# Nanobody substitutions against a Desulfovibrio tetratricopeptide repeat protein

Target, a tetratricopeptide repeat protein from Desulfovibrio (possibly one domain of it): MASDGDDGRPAVAPGPSASRLPPELAARLEALEAAVRTTPDSAGDWAELGNLLFDAGRVRESIHAYERSLALAPGNADVLTDLGIMYREDKAPQKAVECFRKALAADPRHENALFNVGVVLYTDLGRRDEAVAAWRRLLGVNPHARAPDGRAVAEMVRRLEEPLRRQ

Starting nanobody (VHH): QVQLQESGGGLVQAGGSLRLSCAVSGISLSLFRVYWYRQAPGKQRELVAIIFRFGYTFYADSAKGRFTISRDNTKNTVYLQMDNLKPEDTAVYYCNAATLDYDYWGQGTQVTVSS

Modelled complex:
Amino acid sequence: MASDGDDGRPAVAPGPSASRLPPELAARLEALEAAVRTTPDSAGDWAELGNLLFDAGRVRESIHAYERSLALAPGNADVLTDLGIMYREDKAPQKAVECFRKALAADPRHENALFNVGVVLYTDLGRRDEAVAAWRRLLGVNPHARAPDGRAVAEMVRRLEEPLRRQ
Amino acid sequence: QVQLQESGGGLVQAGGSLRLSCAVSGISLSLFRVYWYRQAPGKQRELVAIIFRFGYTFYADSAKGRFTISRDNTKNTVYLQMDNLKPEDTAVYYCNAATLDYDYWGQGTQVTVSS
């Protein structure tokens, strides 16, 4: 089974309490919000804030924090990848692809970016051949790559390249 | 099959150290954030540490300065190094690997710290 639309699914929640952070994490989030207001020049602080906002489900605020991090450290492939994931959550799949492609310009072997750009291309944008190309590059980096649902990426590619089953 | 398997727990005297491992199979751990949680008898499960996909880490106040979370992508494994253990650290420790859409848990490993 191909992943169910890949944004998909199954209602396996992101970490515990997507709707409510553990108190220690909520306290750290508040501290980081204060820190970036008074000392806004740490790319690392903005990235950590983006991660906590990501976990809290505060999608647009996470995007802003990641964008501030990237203004300070433009070529961070890891931050670009998570920003792309957040743009997808914000229903902006074209911006998501742009982020993943920038991540891959900075790190052409970035597995998470290769996986996710394929997901957005295939599922959200209907650009099947480009998605297969991205996942083939992923398999060149890691032949054993697996999707978050446990499906082998090699199997996903093979199914998409199979011309048809007899009907 | 996706499996998370914790190991490295056991009985240790206060002041001692343990290294917990969370070995992951069936998924590429590089796509996931990994959490360590713990739960003592009669208490709520609480966060101990996080390692994000990029090496950023977070520690609960109870763990800060004593515990270190780390990742080895070549072994598809996350570790929790626990130093200067205290009786209050006695709990079952769980690893959790999560994305936006997927959330996988290990079975837990018991850590018992005697005074």

The site spans a helical face of the target, with nonpolar L25, F54 and M86 among acidic D55, D82 and E89, and a loop around R146, P148 and D149. The binder's CDR2 lies along the helices, while CDR1 and CDR3 reach both helices and loop. Numbering is sequential along each chain, not an antibody scheme.

All structures and outcomes are computed, and none has been tested experimentally. Each round applies substitutions to the working design, the best so far, and is compared with it.

## Round 1: L100R

Binder L100, in CDR3, rests against target F54, M86 and E89. With arginine here, the modelled interface deteriorates. R100 only grazes target F54, D55 and G57, and binder D103 loses target A13. A charged side chain probably suits this largely nonpolar patch less well. The starting sequence remains the working design.

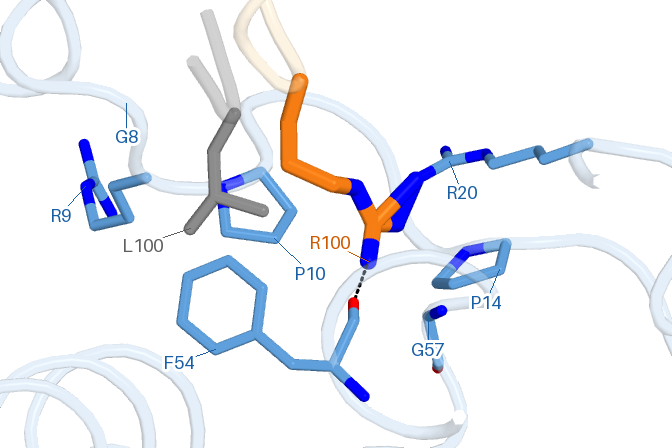
L100R near target F54 and G57, with the old side chain gray, the new one orange and target residues blue. These views use one predicted model apiece and draw its polar contacts as dashes; only those that persist from model to model count as bonds in the text.

## Round 2: I27E

Binder I27, in CDR1, lies against target P148. Glutamate greatly reduces predicted binding and is not kept. The variant has no reliable placement on the target, so its contacts cannot be read. A plausible cause is that a carboxylate makes a poor partner for the nonpolar proline ring, especially with target D149 next door.

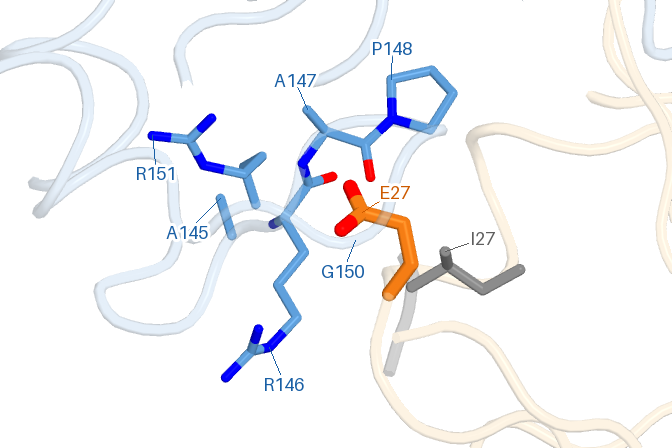
I27E, laid onto the earlier design's pose, with target R146, A147 and P148.

## Round 3: S28L

Binder S28, in CDR1, hydrogen-bonds to the backbone of target R146. On changing it to leucine, the modelled interface deteriorates sharply. L28 makes only glancing contact with target E111, N142, A145 and R146, and binder F54 loses target D82. Leucine has no hydroxyl, so the missing hydrogen bond is a likely cause. Serine stays.

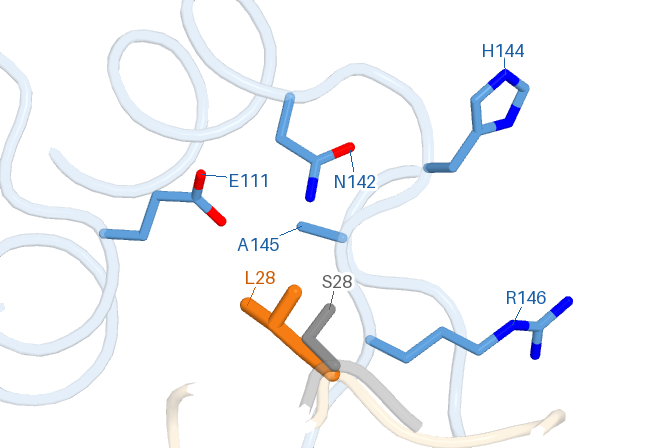
S28L with target E111, N142, A145 and R146.

## Round 4: N96H

Binder N96, at the base of CDR3, has no persistent contact with the target. Predicted binding is improved by histidine, and N96H enters the working design. H96 has no lasting target contact either, so the contacts do not explain the gain. An indirect effect on the shape of CDR3 is possible.

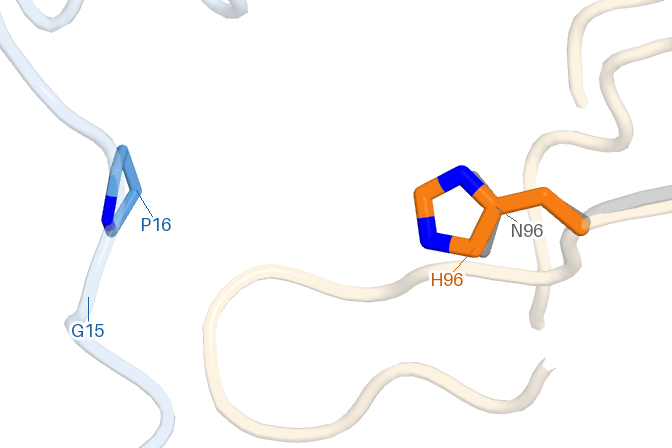
N96H with target G15 and P16.

## Round 5: L100F

Binder L100 sits on the patch formed by target F54, M86 and E89. Phenylalanine reduces predicted binding, and leucine is retained. F100 reaches the same residues, but neighbouring binder T99 loses target P148. The larger, rigid ring may displace CDR3, suggesting that shape matters here as well as nonpolar character.

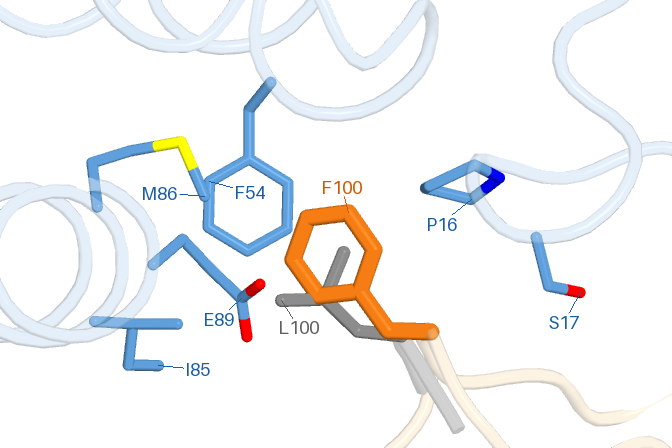
L100F with target F54, I85, M86 and E89.

## Round 6: T99A

Binder T99, in CDR3, touches target P148. The modelled interface deteriorates with alanine, so the substitution is dropped. A99 makes no consistent target contact, and binder L100 comes away from target F54. Threonine's branched side chain probably both reaches the proline and helps position the adjacent leucine.

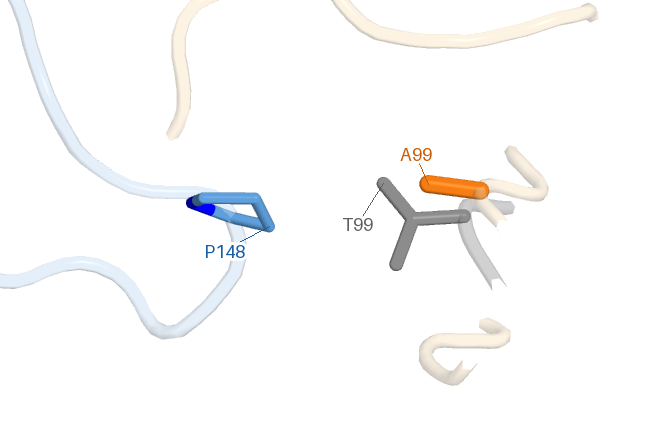
T99A with target P148.

## Round 7: F52V + L100R

Binder F52, in CDR2, lies against target N51, while binder L100 contacts target F54, M86 and E89. Together the substitutions reduce predicted binding, and neither is kept.

The binder shifts on the target. V52 has no stable contact, while R100 meets target D55 and forms a salt bridge with target E89. Binder Y35, R53 and Y56 gain contacts with target P22, N51 and R28, respectively, but binder S28, L31 and F58 lose target R146, F115 and L25. The salt bridge apparently does not offset these losses. L100R is also unfavorable alone, so the part played by F52V is unresolved.

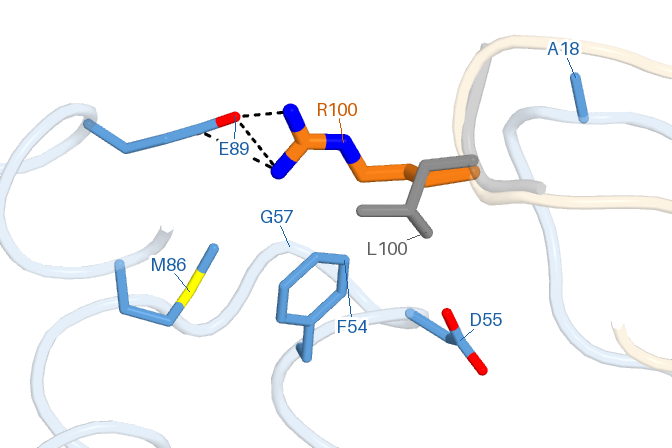
L100R, with the old binder laid onto the new pose, near target F54, D55, M86 and E89.

## Round 8: Y56R

In the working design, binder Y56 of CDR2 leans on target E48 and hydrogen-bonds to it. Predicted binding is greatly reduced with arginine. R56 contacts target G44 and forms no salt bridge with E48. It may bring a long, charged side chain into the interface without a partner, although the contacts alone hardly explain so large a loss. Tyrosine remains.

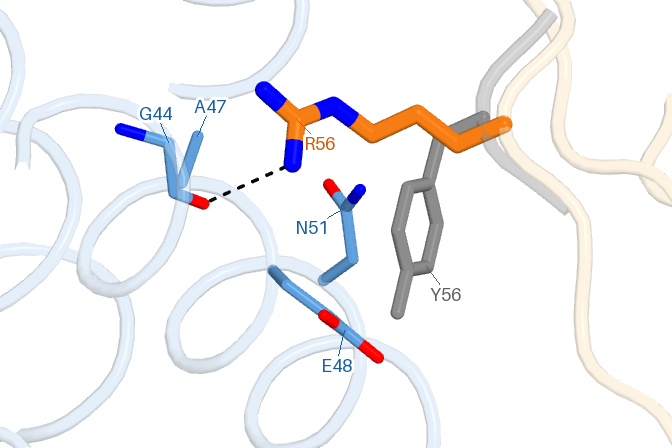
Y56R with target G44, A47, E48 and N51.

## Round 9: F32S

Binder F32, in CDR1, presses against target P148. The modelled interface deteriorates severely with serine, which is discarded. No dependable bound arrangement emerges. Aromatic rings pair well with proline, and a small polar side chain would presumably leave P148 partly uncovered.

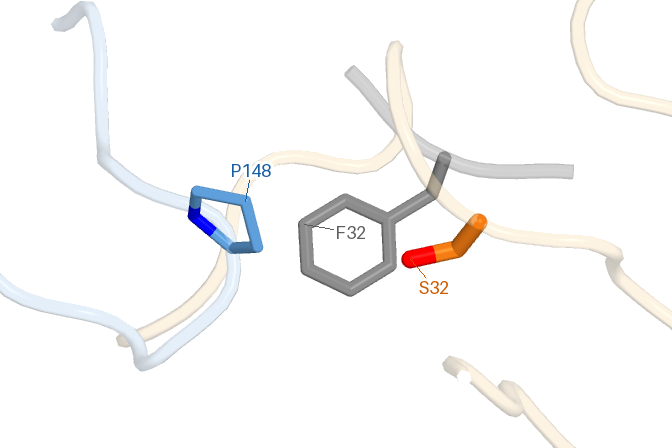
F32S with target P148.

## Round 10: Y102D

Binder Y102, in CDR3, covers target P148 and D149. Aspartate leaves predicted binding greatly reduced and the binder's position uncertain. It removes an aromatic surface from the proline and would place a negative charge near D149, either of which could be responsible. The working design keeps tyrosine.

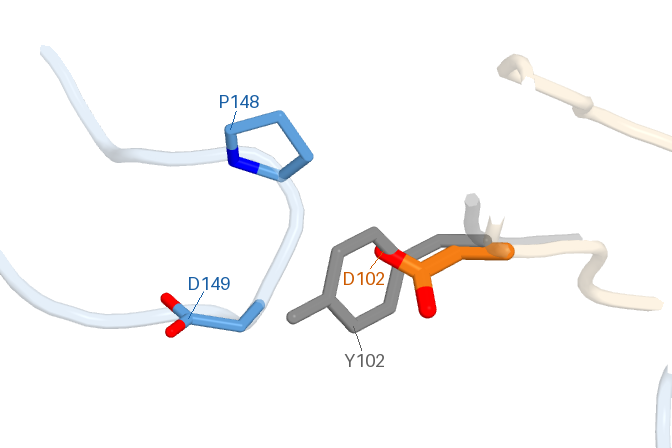
Y102D, laid onto the earlier design's pose, with target P148 and D149.

## Round 11: F32Y + Y102S

Binder F32 and Y102 both contact target P148, and Y102 also meets target D149. With both changed, the modelled interface deteriorates drastically, and the pair is set aside. The complex cannot be placed with confidence. Losing the ring at 102 would fit round 10, but the hydroxyl added at 32 may also interfere, and the effects cannot be separated.

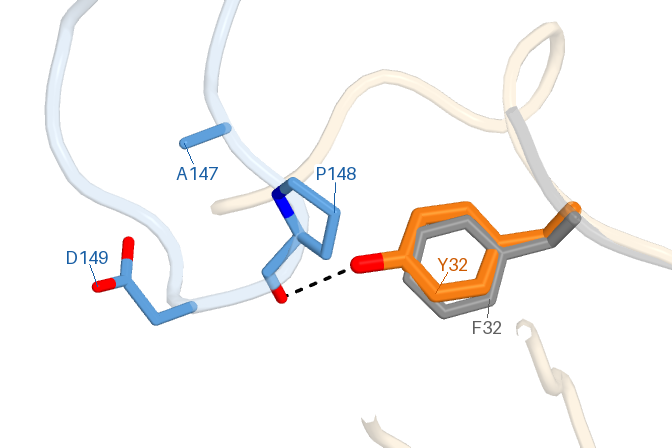
F32Y with target A147, P148 and D149.

## Round 12: S28T + F52Y

Binder S28 hydrogen-bonds to the backbone of target R146, and binder F52 contacts target N51. The modelled interface improves, and both substitutions join N96H in the working design.

T28 keeps the hydrogen bond, adds another between the two backbones and fits against R146. Y52 retains N51 and extends to target D55. Binder S30 and Y35 gain hydrogen bonds to target E111 and D55, respectively, and binder R53 reaches target D78. Binder R33 loses its close packing with D55, and binder F54 loses N51 and D78.

Threonine preserves the hydroxyl that leucine lacked, and tyrosine adds a polar tip near an aspartate. Either could contribute, since neither is tested alone.

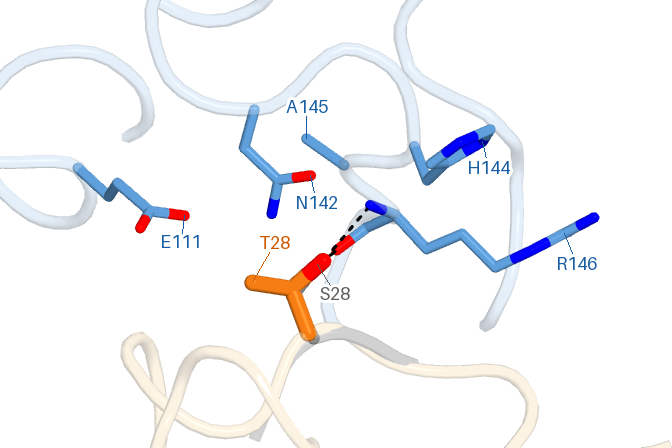
S28T with target E111, N142, A145 and R146.

## Round 13: Y56N

Binder Y56 now contacts target A47 and V79 and hydrogen-bonds to target N76. Predicted binding is essentially unchanged with asparagine, and the working design stands. N56 merely brushes target N51. Binder F54 regains target D78 as binder R53 loses it, and binder T28 loses its packing and backbone-to-backbone bond with target R146. The ring at 56 thus seems dispensable here, suggesting that round 8 reflects arginine's charge or length.

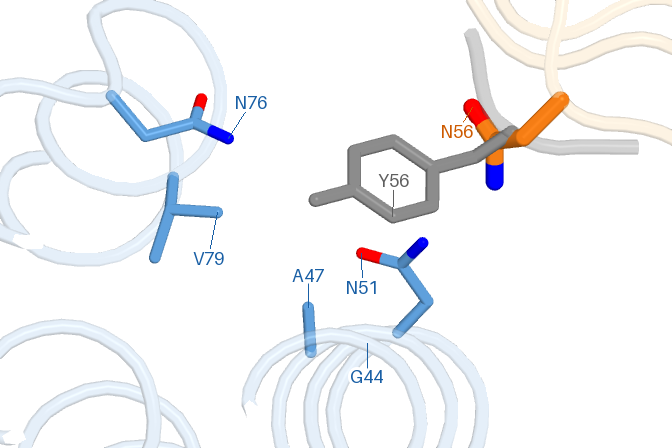
Y56N with target A47, N51, N76 and V79.

## Round 14: F54N

Binder F54, in CDR2, has only marginal contact with target D78. Asparagine improves predicted binding and is carried forward. N54 hydrogen-bonds to target N51 and D82 and sits against D78. Binder Y56 gains target G44, although binder T28, S30 and R53 give up packing with target R146, a hydrogen bond to E111 and contact with D78, respectively. A small amide probably suits this polar, acidic surface because it offers hydrogen bonds that a phenyl ring cannot.

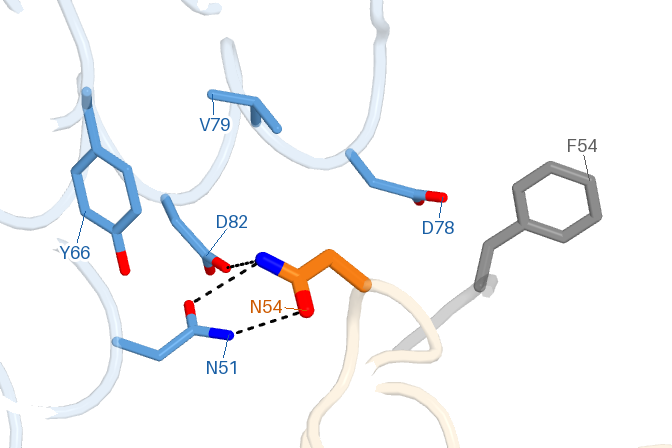
F54N with target N51, D78 and D82.

## Round 15: F58Y

Binder F58, in CDR2, lies across target E24, L25 and R28. The modelled interface deteriorates with tyrosine, so phenylalanine stays. Y58 touches the same residues, while close contact with target D55 passes from binder Y52 to binder R33. The added hydroxyl finds no hydrogen-bonding partner on the target, which may be a cost, but the contacts give no clear explanation.

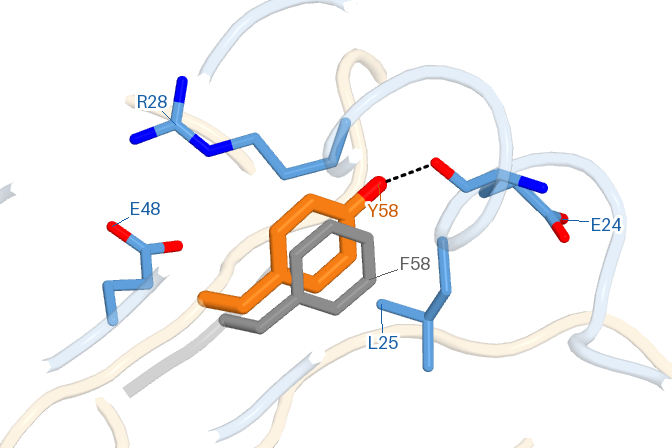
F58Y with target E24, L25 and R28.

## Round 16: N54F + Y102F

Binder N54 hydrogen-bonds to target N51 and D82 and touches D78, while binder Y102 covers target P148 and D149. Predicted binding is reduced, and neither substitution is adopted.

The restored phenylalanine at 54 scarcely reaches D78, whereas F102 keeps the tyrosine's contacts. Binder T28 and S30 recover their contacts with target R146 and E111, respectively, and binder Y56 loses target G44. Given round 14, the lost asparagine hydrogen bonds could account for the decline, leaving the effect of Y102F uncertain.

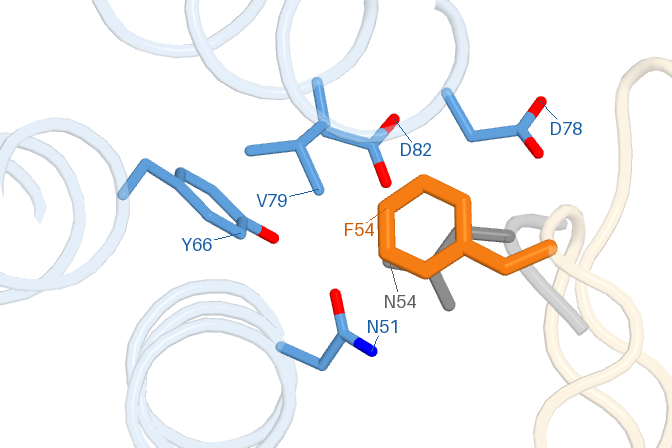
N54F with target N51, D78 and D82.

## Round 17: F58W

Binder F58 rests on target E24, L25 and R28. Tryptophan leaves predicted binding about the same and is not taken forward. W58 covers the same residues. Binder R33 moves against target D55 and the backbone of binder L47 hydrogen-bonds to target E24, but binder L100 loses target I85. The surface appears to accommodate a larger ring without net benefit.

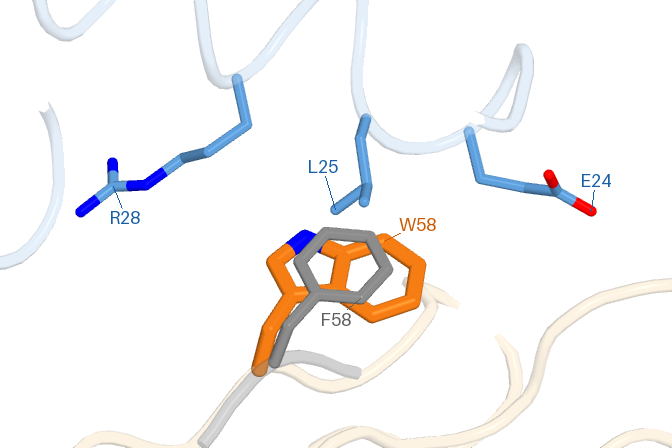
F58W with target E24, L25 and R28.

## The final design

The best design overall comes from round 14 and carries S28T + F52Y + F54N + N96H. Its predicted binding is greatly improved over the start, and its interface is modelled with confidence.

Final sequence: QVQLQESGGGLVQAGGSLRLSCAVSGITLSLFRVYWYRQAPGKQRELVAIIYRNGYTFYADSAKGRFTISRDNTKNTVYLQMDNLKPEDTAVYYCHAATLDYDYWGQGTQVTVSS

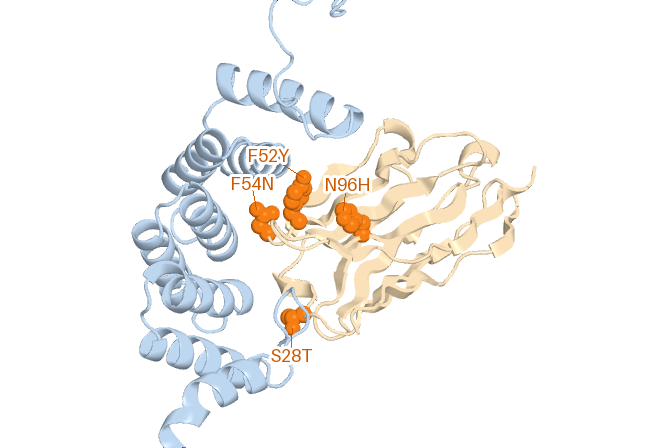
The final complex, with the target pale blue, the binder pale orange and side chains that differ from the start as orange spheres.

## What the target wants from a binder

The predictions favor nonpolar and aromatic cover around target P148, supplied by binder I27, F32, T99 and Y102. Variants with acidic or small polar residues at 27, 32 or 102 fare much worse, and alanine at 99 is also unfavorable. At binder position 28, they favor a small hydroxyl side chain that can bond to the backbone of target R146, rather than leucine.

On the helices, they favor leucine at binder position 100 against target F54, I85 and M86, over arginine or phenylalanine. The polar surface is best matched by binder N54, bonding to target N51 and D82, alongside the untested salt bridges from binder R33 to target D55 and binder R53 to target D82. Binder Y52 hydrogen-bonds to D55 in the final model, though its benefit is seen only together with T28.

Binder position 58, over target L25, accepts phenylalanine or tryptophan better than tyrosine. Position 56 accepts tyrosine or asparagine, while arginine there is strongly disfavored. Histidine is favored over asparagine at binder position 96, for reasons the contacts do not reveal.